# A nanobody at the helical face of an anti-sigma factor antagonist

The starting design was a 125-residue nanobody (VHH), modelled with all its CDR loops against a largely helical surface of an anti-sigma factor antagonist.

Target sequence: MDLDLSARDLEGVSVVAVNGEIDVYTAPRLRDRITDLVGSGTYRIVIDLEGVEFLDSTGLGVLVGGLKKVRAHNGSLQLVCTQERLLKIFRITGLAKVFAIHEDVASAVAAA

Starting nanobody: QVQLVESGGGVVQTGDSLMLSCTVSGHISPLDILGWFRQTPRKQREFVAAIDTDIDFAIYGNSVKGRFTVSRDNAKNMVYLRMNSLKPEDTAVYFCAVAEDFAGFQERPPEVAYWGQGTQVTVSS

The predicted pose of the binder on its target:
């Protein structure tokens, strides 16, 4: 199972690009990256899911946990996703009402 | 300190429904996740279900998806597991658990902060 995470700052927002599969084996790496960002004082985060090939319920749980962590610091966690198969997962689980999901990084950063 | 006390276990027949309850006492962070595991005598504890304490989001183990529902009542400090369409394979000791995130419940071994004492569920044919 492969997961690649890269981060960059854009207009004071940390943009974390996620490539590969987010599942029970790889989700802890995403969790740890988010936890590290919050621990270092970063509370405005964009998770770019455009490179994600697979996303299961464990991965969704990590995103929920990340959202809660930044909200505890009056921050925000924005998602970027245009893949219909992933958007369907967010709709079916009810998380489309919880997350702001954007079509591009620029929009997500502006909302952060 | 957190204490978790399960109740509602018992002997039921295949196809029956049963609801387990877990009373949570002590301090739990709004960031914590509440959930359920189960164990048979010769196996490691198997993840059953987990629910966020704040956001309306839950995850389920593959063997119980579609049959079991986890829920909570924060005002009463309770978490519940409603088990429908029970099978003999669901026979186990069911444990209430607290973890810091959903990934913790899925790790091997699970990263669980607190365990309950367990309640026996027996499903006969």
């Amino acid at each position: 199972m492969d997961l690649d995470l890269s981060a960059r700052d854009l207009e004071g927002v940390s943009v974390v690009a996620v490539n590969g599969e987010i599942d029970v084996y790889t989700a802890p790496r995403l969790r740890d990256r988010i936890t590290d960002l919050v621990g270092s004082g970063t509370y405005r985060i964009v998770i770019d899911l455009e490179g994600v090939e697979f996303l299961d319920s464990t991965g969704l749980g990590v995103l929920v946990g990340g959202l809660k962590k930044v909200r505890a610091h009056n921050g925000s966690l924005q998602l970027v996703c245009t893949q219909e198969r992933l958007l369907k997962i967010f709709r079916i689980t009810g998380l489309a009402k919880v997350f702001a999901i954007h079509e591009d990084v620029a929009s997500a950063v502006a909302a952060a | 300190q957190v204490q978790l006390v399960e109740s509602g276990g018992g002997v039921v027949q295949t196809g029956d429904s049963l609801m387990l309850s877990c009373t949570v006492s002590g301090h739990i962070s709004p960031l914590d996740i509440l959930g359920w595991f189960r164990q048979t005598p010769r196996k490691q504890r198997e993840f059953v279900a987990a629910i966020d304490t704040d956001i309306d989001f839950a995850i389920y183990g593959n063997s119980v998806k579609g049959r079991f529902t986890v829920s909570r009542d924060n005002a009463k400090n309770m978490v519940y597991l409603r088990m429908n369409s029970l099978k003999p394979e669901d026979t186990a000791v069911y444990f209430c658990a607290v973890a810091e995130d959903f990934a913790g419940f899925q790790e091997r071994p699970p990263e669980v902060a607190y365990w309950g004492q367990g309640t026996q569920v027996t499903v006969s044919s």

Residues are numbered sequentially along each chain, not by an antibody scheme. All structures and binding effects described here came from computation, and none was measured.

The nanobody's CDR1 and CDR2 gathered around target K68, which made a hydrogen bond with the backbone of binder P30 and a salt bridge with binder D52. Also in CDR2, F57 lay on a nonpolar patch of the target. From CDR3, D101, E107 and E111 formed salt bridges with target R31, while Q106 reached target V24 and T58. Each mutant was made from, and compared with, the best design so far, called the template.

## The acidic residues and the CDR3 phenylalanine

The mutation D52F put an aromatic ring in place of the CDR2 aspartate that lay against target K68 and paired with its charge. After D52F, the predicted affinity for the target was much lower. The mutant could not be placed reliably, so its contacts were unknown. Phenylalanine cannot form a salt bridge, and its bulk may also have been hard to accommodate.

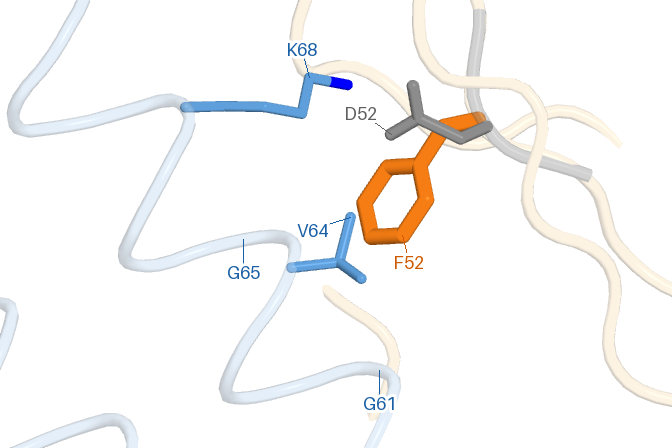
D52F laid onto the earlier design's pose near target G61, V64, G65 and K68, with the old side chain gray, the new one orange and target residues blue. These views use one predicted model apiece and draw its polar contacts as dashes; a bond that most other predictions lack is treated as absent in the text.

In CDR3, F102L exchanged the ring resting on target G61 for a branched aliphatic group. Within the binder, this change decreased the computed affinity, and no dependable binding geometry emerged. A glycine leaves a flat spot on a helix, which a ring may cover better than leucine does.

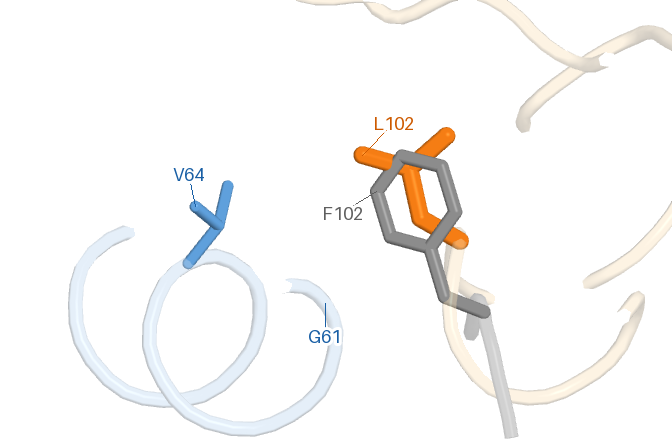
F102L with target G61 and V64.

D101N neutralized a CDR3 aspartate that touched target R31 and formed a salt bridge with it. Predicted binding after D101N was worse than that of the template. The mutant's position on the target was uncertain. Because asparagine is nearly the same size as aspartate, the missing charge was the likeliest cause.

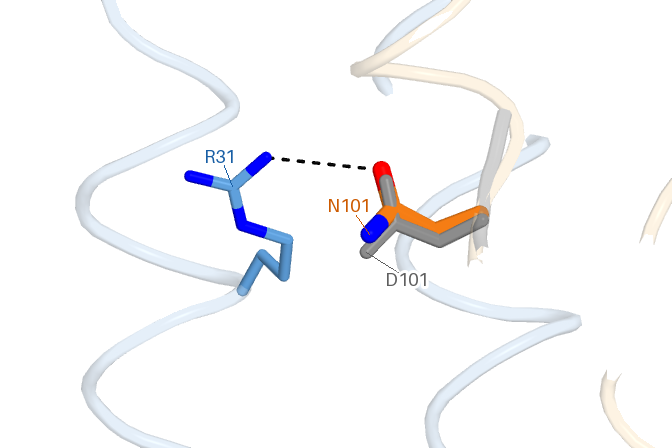
D101N beside target R31.

D52E lengthened the binder's partner for target K68 by one methylene while keeping it acidic. With glutamate swapped in, the nanobody was predicted to be a far weaker binder, and it again lacked a trustworthy pose. Charge alone was apparently not enough: the site seemed to need a carboxylate held on a short side chain.

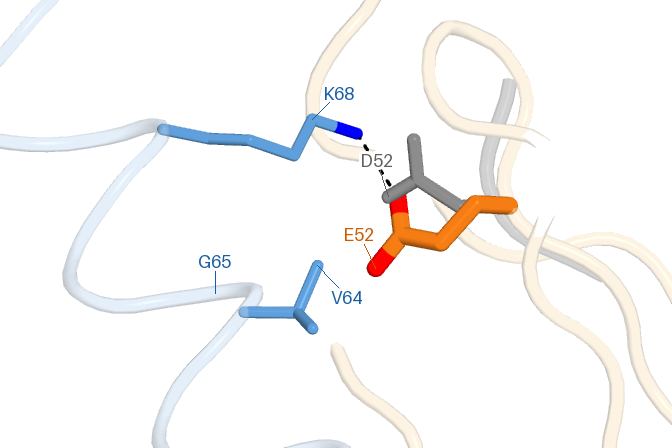
D52E with target V64, G65 and K68.

## CDR2 and the target's helices

F57Y added a hydroxyl to the CDR2 ring that lay on target L60, G61, V64 and L95. From what the model said, the mutation likely enhanced binding. Y57 kept those contacts, extended to target S57 and T93, and made a hydrogen bond to the backbone of target S57. Tyrosine probably suited the site because its ring covered the nonpolar surface while its hydroxyl found a polar partner. This mutant became the template.

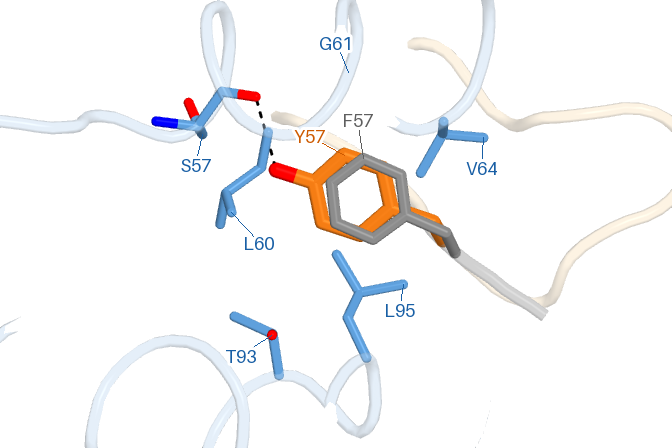
F57Y among target S57, L60, G61, V64, T93 and L95.

Nearby, D54Y enlarged a CDR2 aspartate that only grazed target K68. The model suggested that this left affinity far lower than before. It gave no reliable arrangement of the complex, and so slight an original contact did little to explain the result. The mutation may have disturbed the loop or removed a useful charge near the lysine.

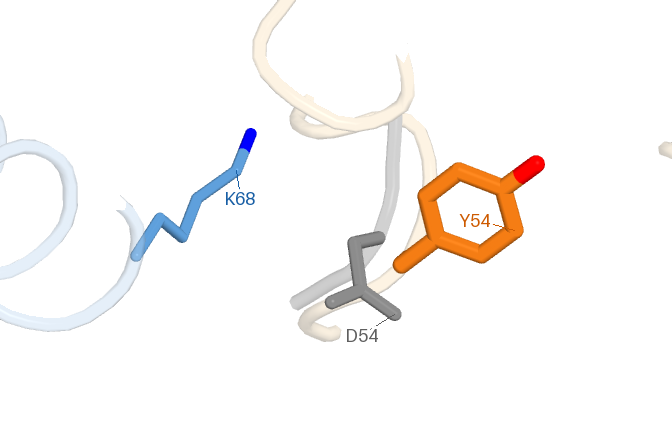
D54Y near target K68.

D54G removed the same side chain altogether. After this mutation, the predicted affinity was lower. G54 still brushed target K68, and binder T53 gained a hydrogen bond to that lysine. Both replacements removed an acid, so D54 may have contributed through longer-range attraction or loop shape, with tyrosine's bulk adding a further penalty.

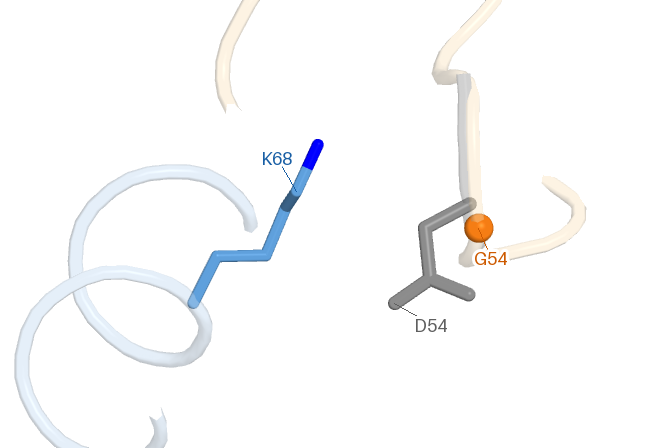
D54G near target K68.

## CDR3 beside target R31 and T58

D101N was tried again, now in the template carrying Y57, where the aspartate still paired with target R31. In this binder, the change greatly decreased the predicted affinity, and the docking was once more uncertain. The tyrosine in CDR2 apparently could not compensate for the lost charge in CDR3.

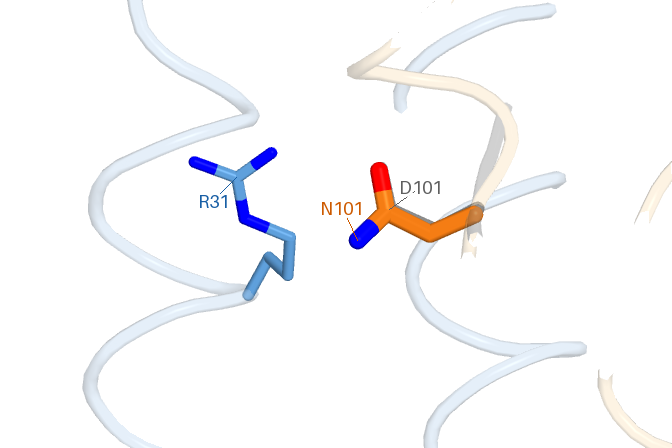
D101N laid onto the earlier design's pose beside target R31.

Q106T shortened a CDR3 residue that touched V24, in a target loop, and made a hydrogen bond to target T58. Computed binding after Q106T was better than that of the template. T106 lay against both residues without the hydrogen bond, and binder E107 gained contact with target P28. A compact, less flexible side chain may have let the loop settle more favorably. The template now carried F57Y and Q106T.

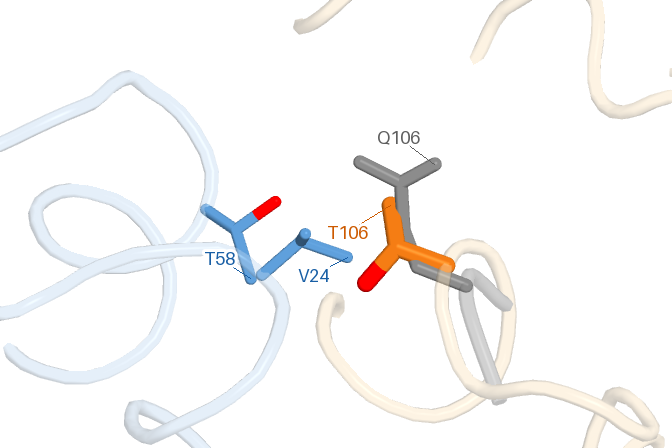
Q106T with target V24 and T58.

D101Y replaced the aspartate paired with target R31 by a large, neutral ring. With tyrosine swapped in, the nanobody was expected to bind far more weakly. No pose could be assigned with confidence. An aromatic ring can stack on arginine, but here that possibility seemed a poor substitute for a short acid.

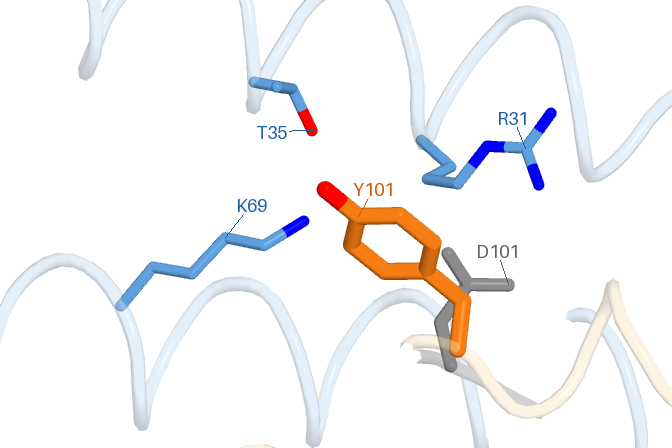
D101Y laid onto the earlier design's pose near target R31, T35 and K69.

## CDR1 and the contacts around target K68 and R31

In CDR1, D32N took the charge from a residue in only glancing contact with target K68. According to the model, it likely diminished binding. N32 now lay against the lysine, binder D54 and E100 formed salt bridges with target K68 and K69 respectively, and binder A103 met target R31. However, binder P30 lost its backbone hydrogen bond to K68, binder L31 lost contact with the same lysine, and binder T106 left target V24. The new ion pairs apparently did not repay the disruption of the original fit.

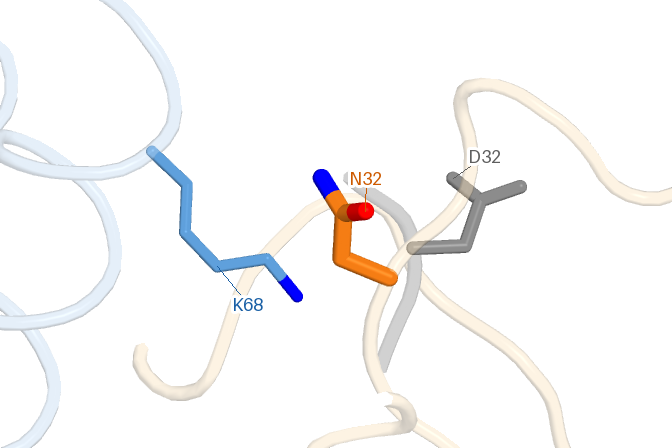
D32N beside target K68.

D101E kept the acid facing target R31 but extended its reach. The model suggested that affinity ended up much lower than before. E101 retained the salt bridge, and the backbone of binder L31 gained a hydrogen bond to target K68. Yet binder Y57 lost contact with target G61, T106 with target V24, and E107 with target P28. The longer side chain may have preserved its ion pair by shifting the rest of the interface. Taken with the asparagine and tyrosine mutants, this implied that both charge and length mattered.

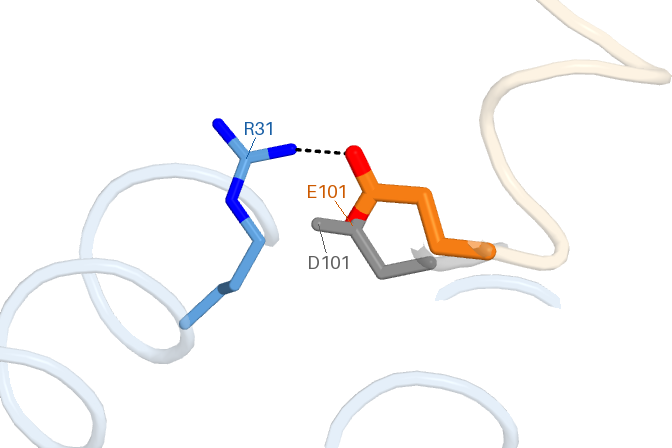
D101E beside target R31.

E107I put a hydrocarbon in place of the CDR3 glutamate that touched target P28 and formed a salt bridge with target R31. After E107I, the predicted affinity was far lower. I107 made no lasting contact, binder D101 lost its own salt bridge to R31, and binder I55 came away from target K68 and V98. Losses reaching into CDR2 suggested a wider change in how the nanobody sat.

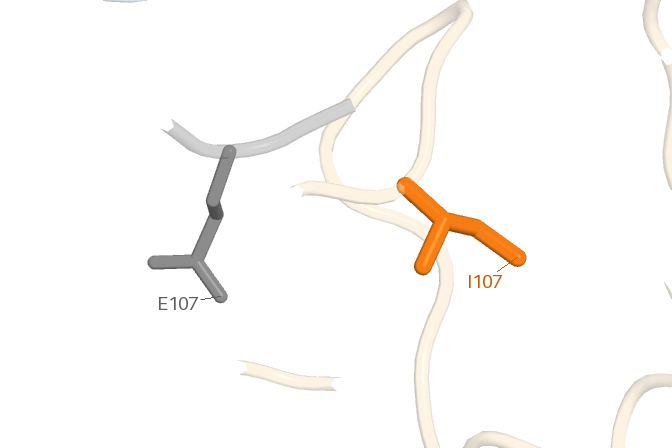
E107I, with the old binder laid onto the new pose and no target residue near enough to draw.

Back in CDR1, L31G deleted a side chain that rested on target K68 and K69. Within the binder, this change sharply decreased the computed affinity. G31 made a backbone hydrogen bond to K68, but the side-chain packing was gone. Lysine has a long hydrocarbon stem, which leucine had probably covered, and glycine may also have loosened the loop.

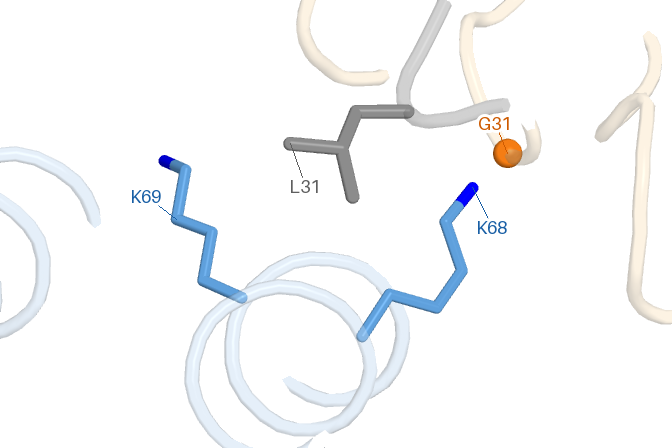
L31G with target K68 and K69.

T106N substituted an amide for the CDR3 threonine lying against target V24 and T58. Predicted binding after T106N was worse than that of the template. N106 touched V24 and made a hydrogen bond to T58, much as glutamine had. Binder A103 gained contact with target R31, while binder E107 lost target P28. Both amides ranked below threonine, so this hydrogen bond seemed less valuable than the fit of the loop.

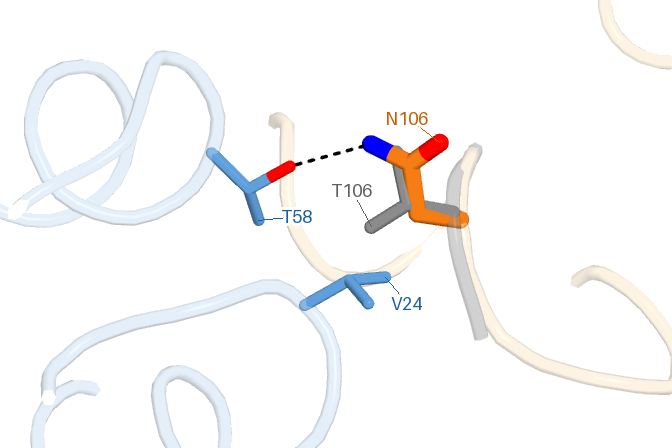
T106N with target V24 and T58.

D52Y placed a hydroxyl-bearing ring at the CDR2 position that formed a salt bridge with target K68. With this swap, the nanobody was predicted to be a much weaker binder, and its placement was unresolved. Tyrosine thus fared like phenylalanine and glutamate, supporting the inference that the site required a side chain both small and acidic.

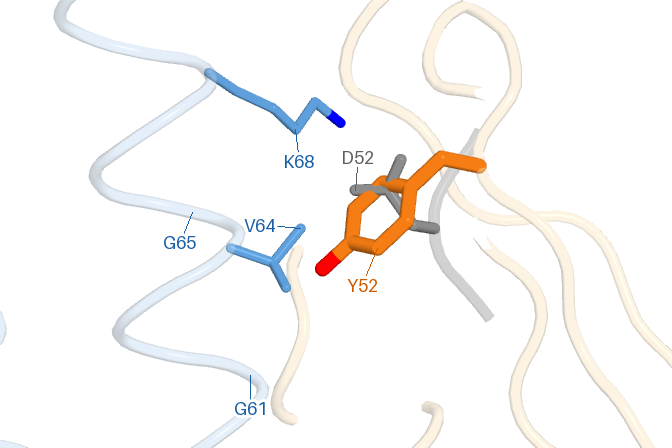
D52Y with target G61, V64, G65 and K68.

## The nonpolar residues and threonine of CDR3

A103V enlarged a CDR3 alanine whose methyl group touched target P28. From what the model said, the mutation likely enhanced binding by a large margin. V103 lay against target A27, P28 and R31, probably filling space along the helix that alanine had left open. Binder T106 lost its packing with target V24, and binder E107 lost its salt bridge to target R31. That ion pair was therefore dispensable in this setting, and its loss alone may not have explained the E107I result. A103V joined the template.

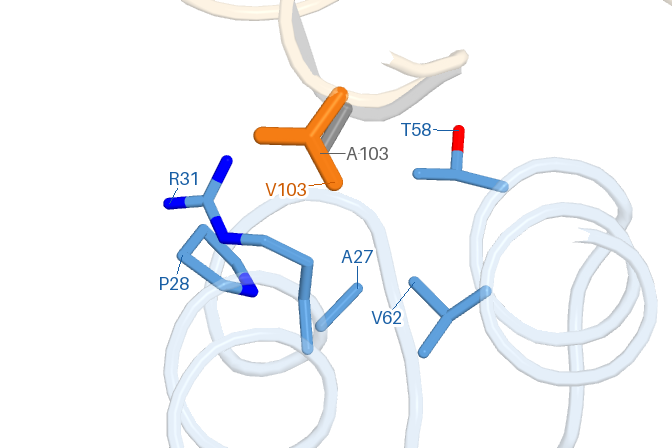
A103V among target A27, P28, R31, T58 and V62.

P110S replaced a CDR3 proline that had no persistent contact with the target. The model suggested that it left affinity lower than before. S110 also stayed clear of the target, but binder V103 lost target A27, and binder T106 gained a hydrogen bond to target T58. Binder R108 moved against target P28, bringing its positive charge near that of target R31. Proline had probably restrained the loop in a shape that kept these like charges apart.

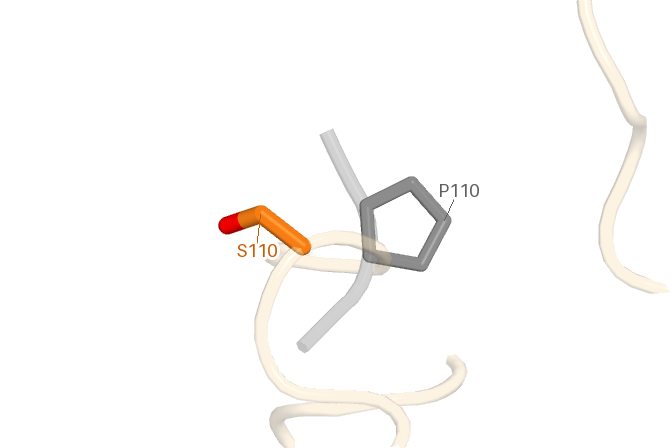
P110S, with the old binder laid onto the new pose and no target residue near enough to draw.

T106I offered a larger, wholly nonpolar side chain where threonine by now only skimmed target V24 and T58. After T106I, the predicted affinity was lower. I106 packed against both residues and binder E107 regained its salt bridge to target R31, although binder L31 lost target K69. These contacts did not clearly explain the decline. Threonine's combination of small size, branching and polarity may simply have suited the loop best.

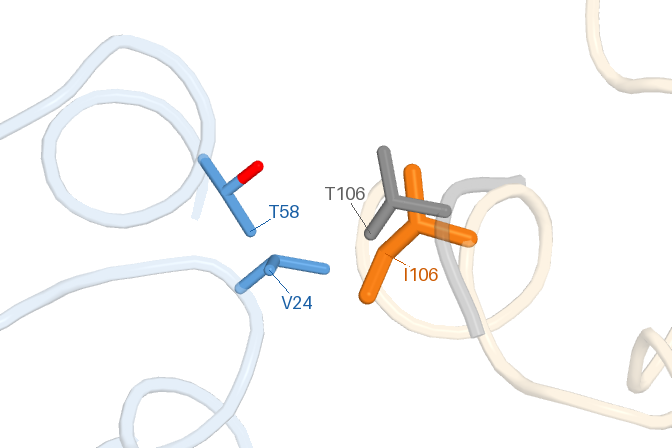
T106I with target V24 and T58.

## The interface as a whole

The best design combined F57Y, Q106T and A103V. Its interface was modelled with confidence, and it was predicted to bind far better than the starting nanobody.

Final nanobody: QVQLVESGGGVVQTGDSLMLSCTVSGHISPLDILGWFRQTPRKQREFVAAIDTDIDYAIYGNSVKGRFTVSRDNAKNMVYLRMNSLKPEDTAVYFCAVAEDFVGFTERPPEVAYWGQGTQVTVSS

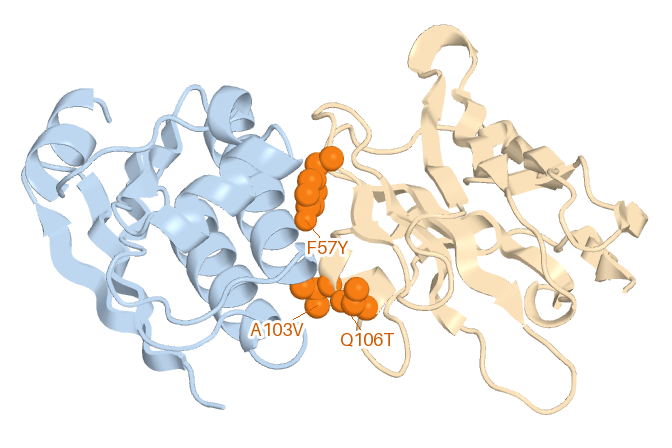
The whole final complex, with the target pale blue, the binder pale orange and side chains that differ from the start as orange spheres.

The predictions favored a short acid at each of the target's main basic sites: binder D52 for target K68 and binder D101 for target R31. Neutral, bulkier and even longer acidic replacements were disfavored wherever tested. Around K68, the preferred binder also kept L31 for packing, the P30 backbone for hydrogen bonding, and D32 and D54 nearby.

On the patch around target G61, the predictions favored aromatic rings, with phenylalanine at binder position 102 and tyrosine at 57, where the hydroxyl could reach the target backbone. Target A27, P28 and R31 were better served by valine than alanine at binder position 103. Threonine was preferred at 106, glutamate over isoleucine at 107, and proline over serine at 110.

The changes to avoid, on this computed evidence, were those that removed acids near the target's basic residues, stripped away packing surface, or let a positive charge approach target R31. An added hydrogen bond or salt bridge was no guarantee of better predicted binding when the surrounding fit shifted with it.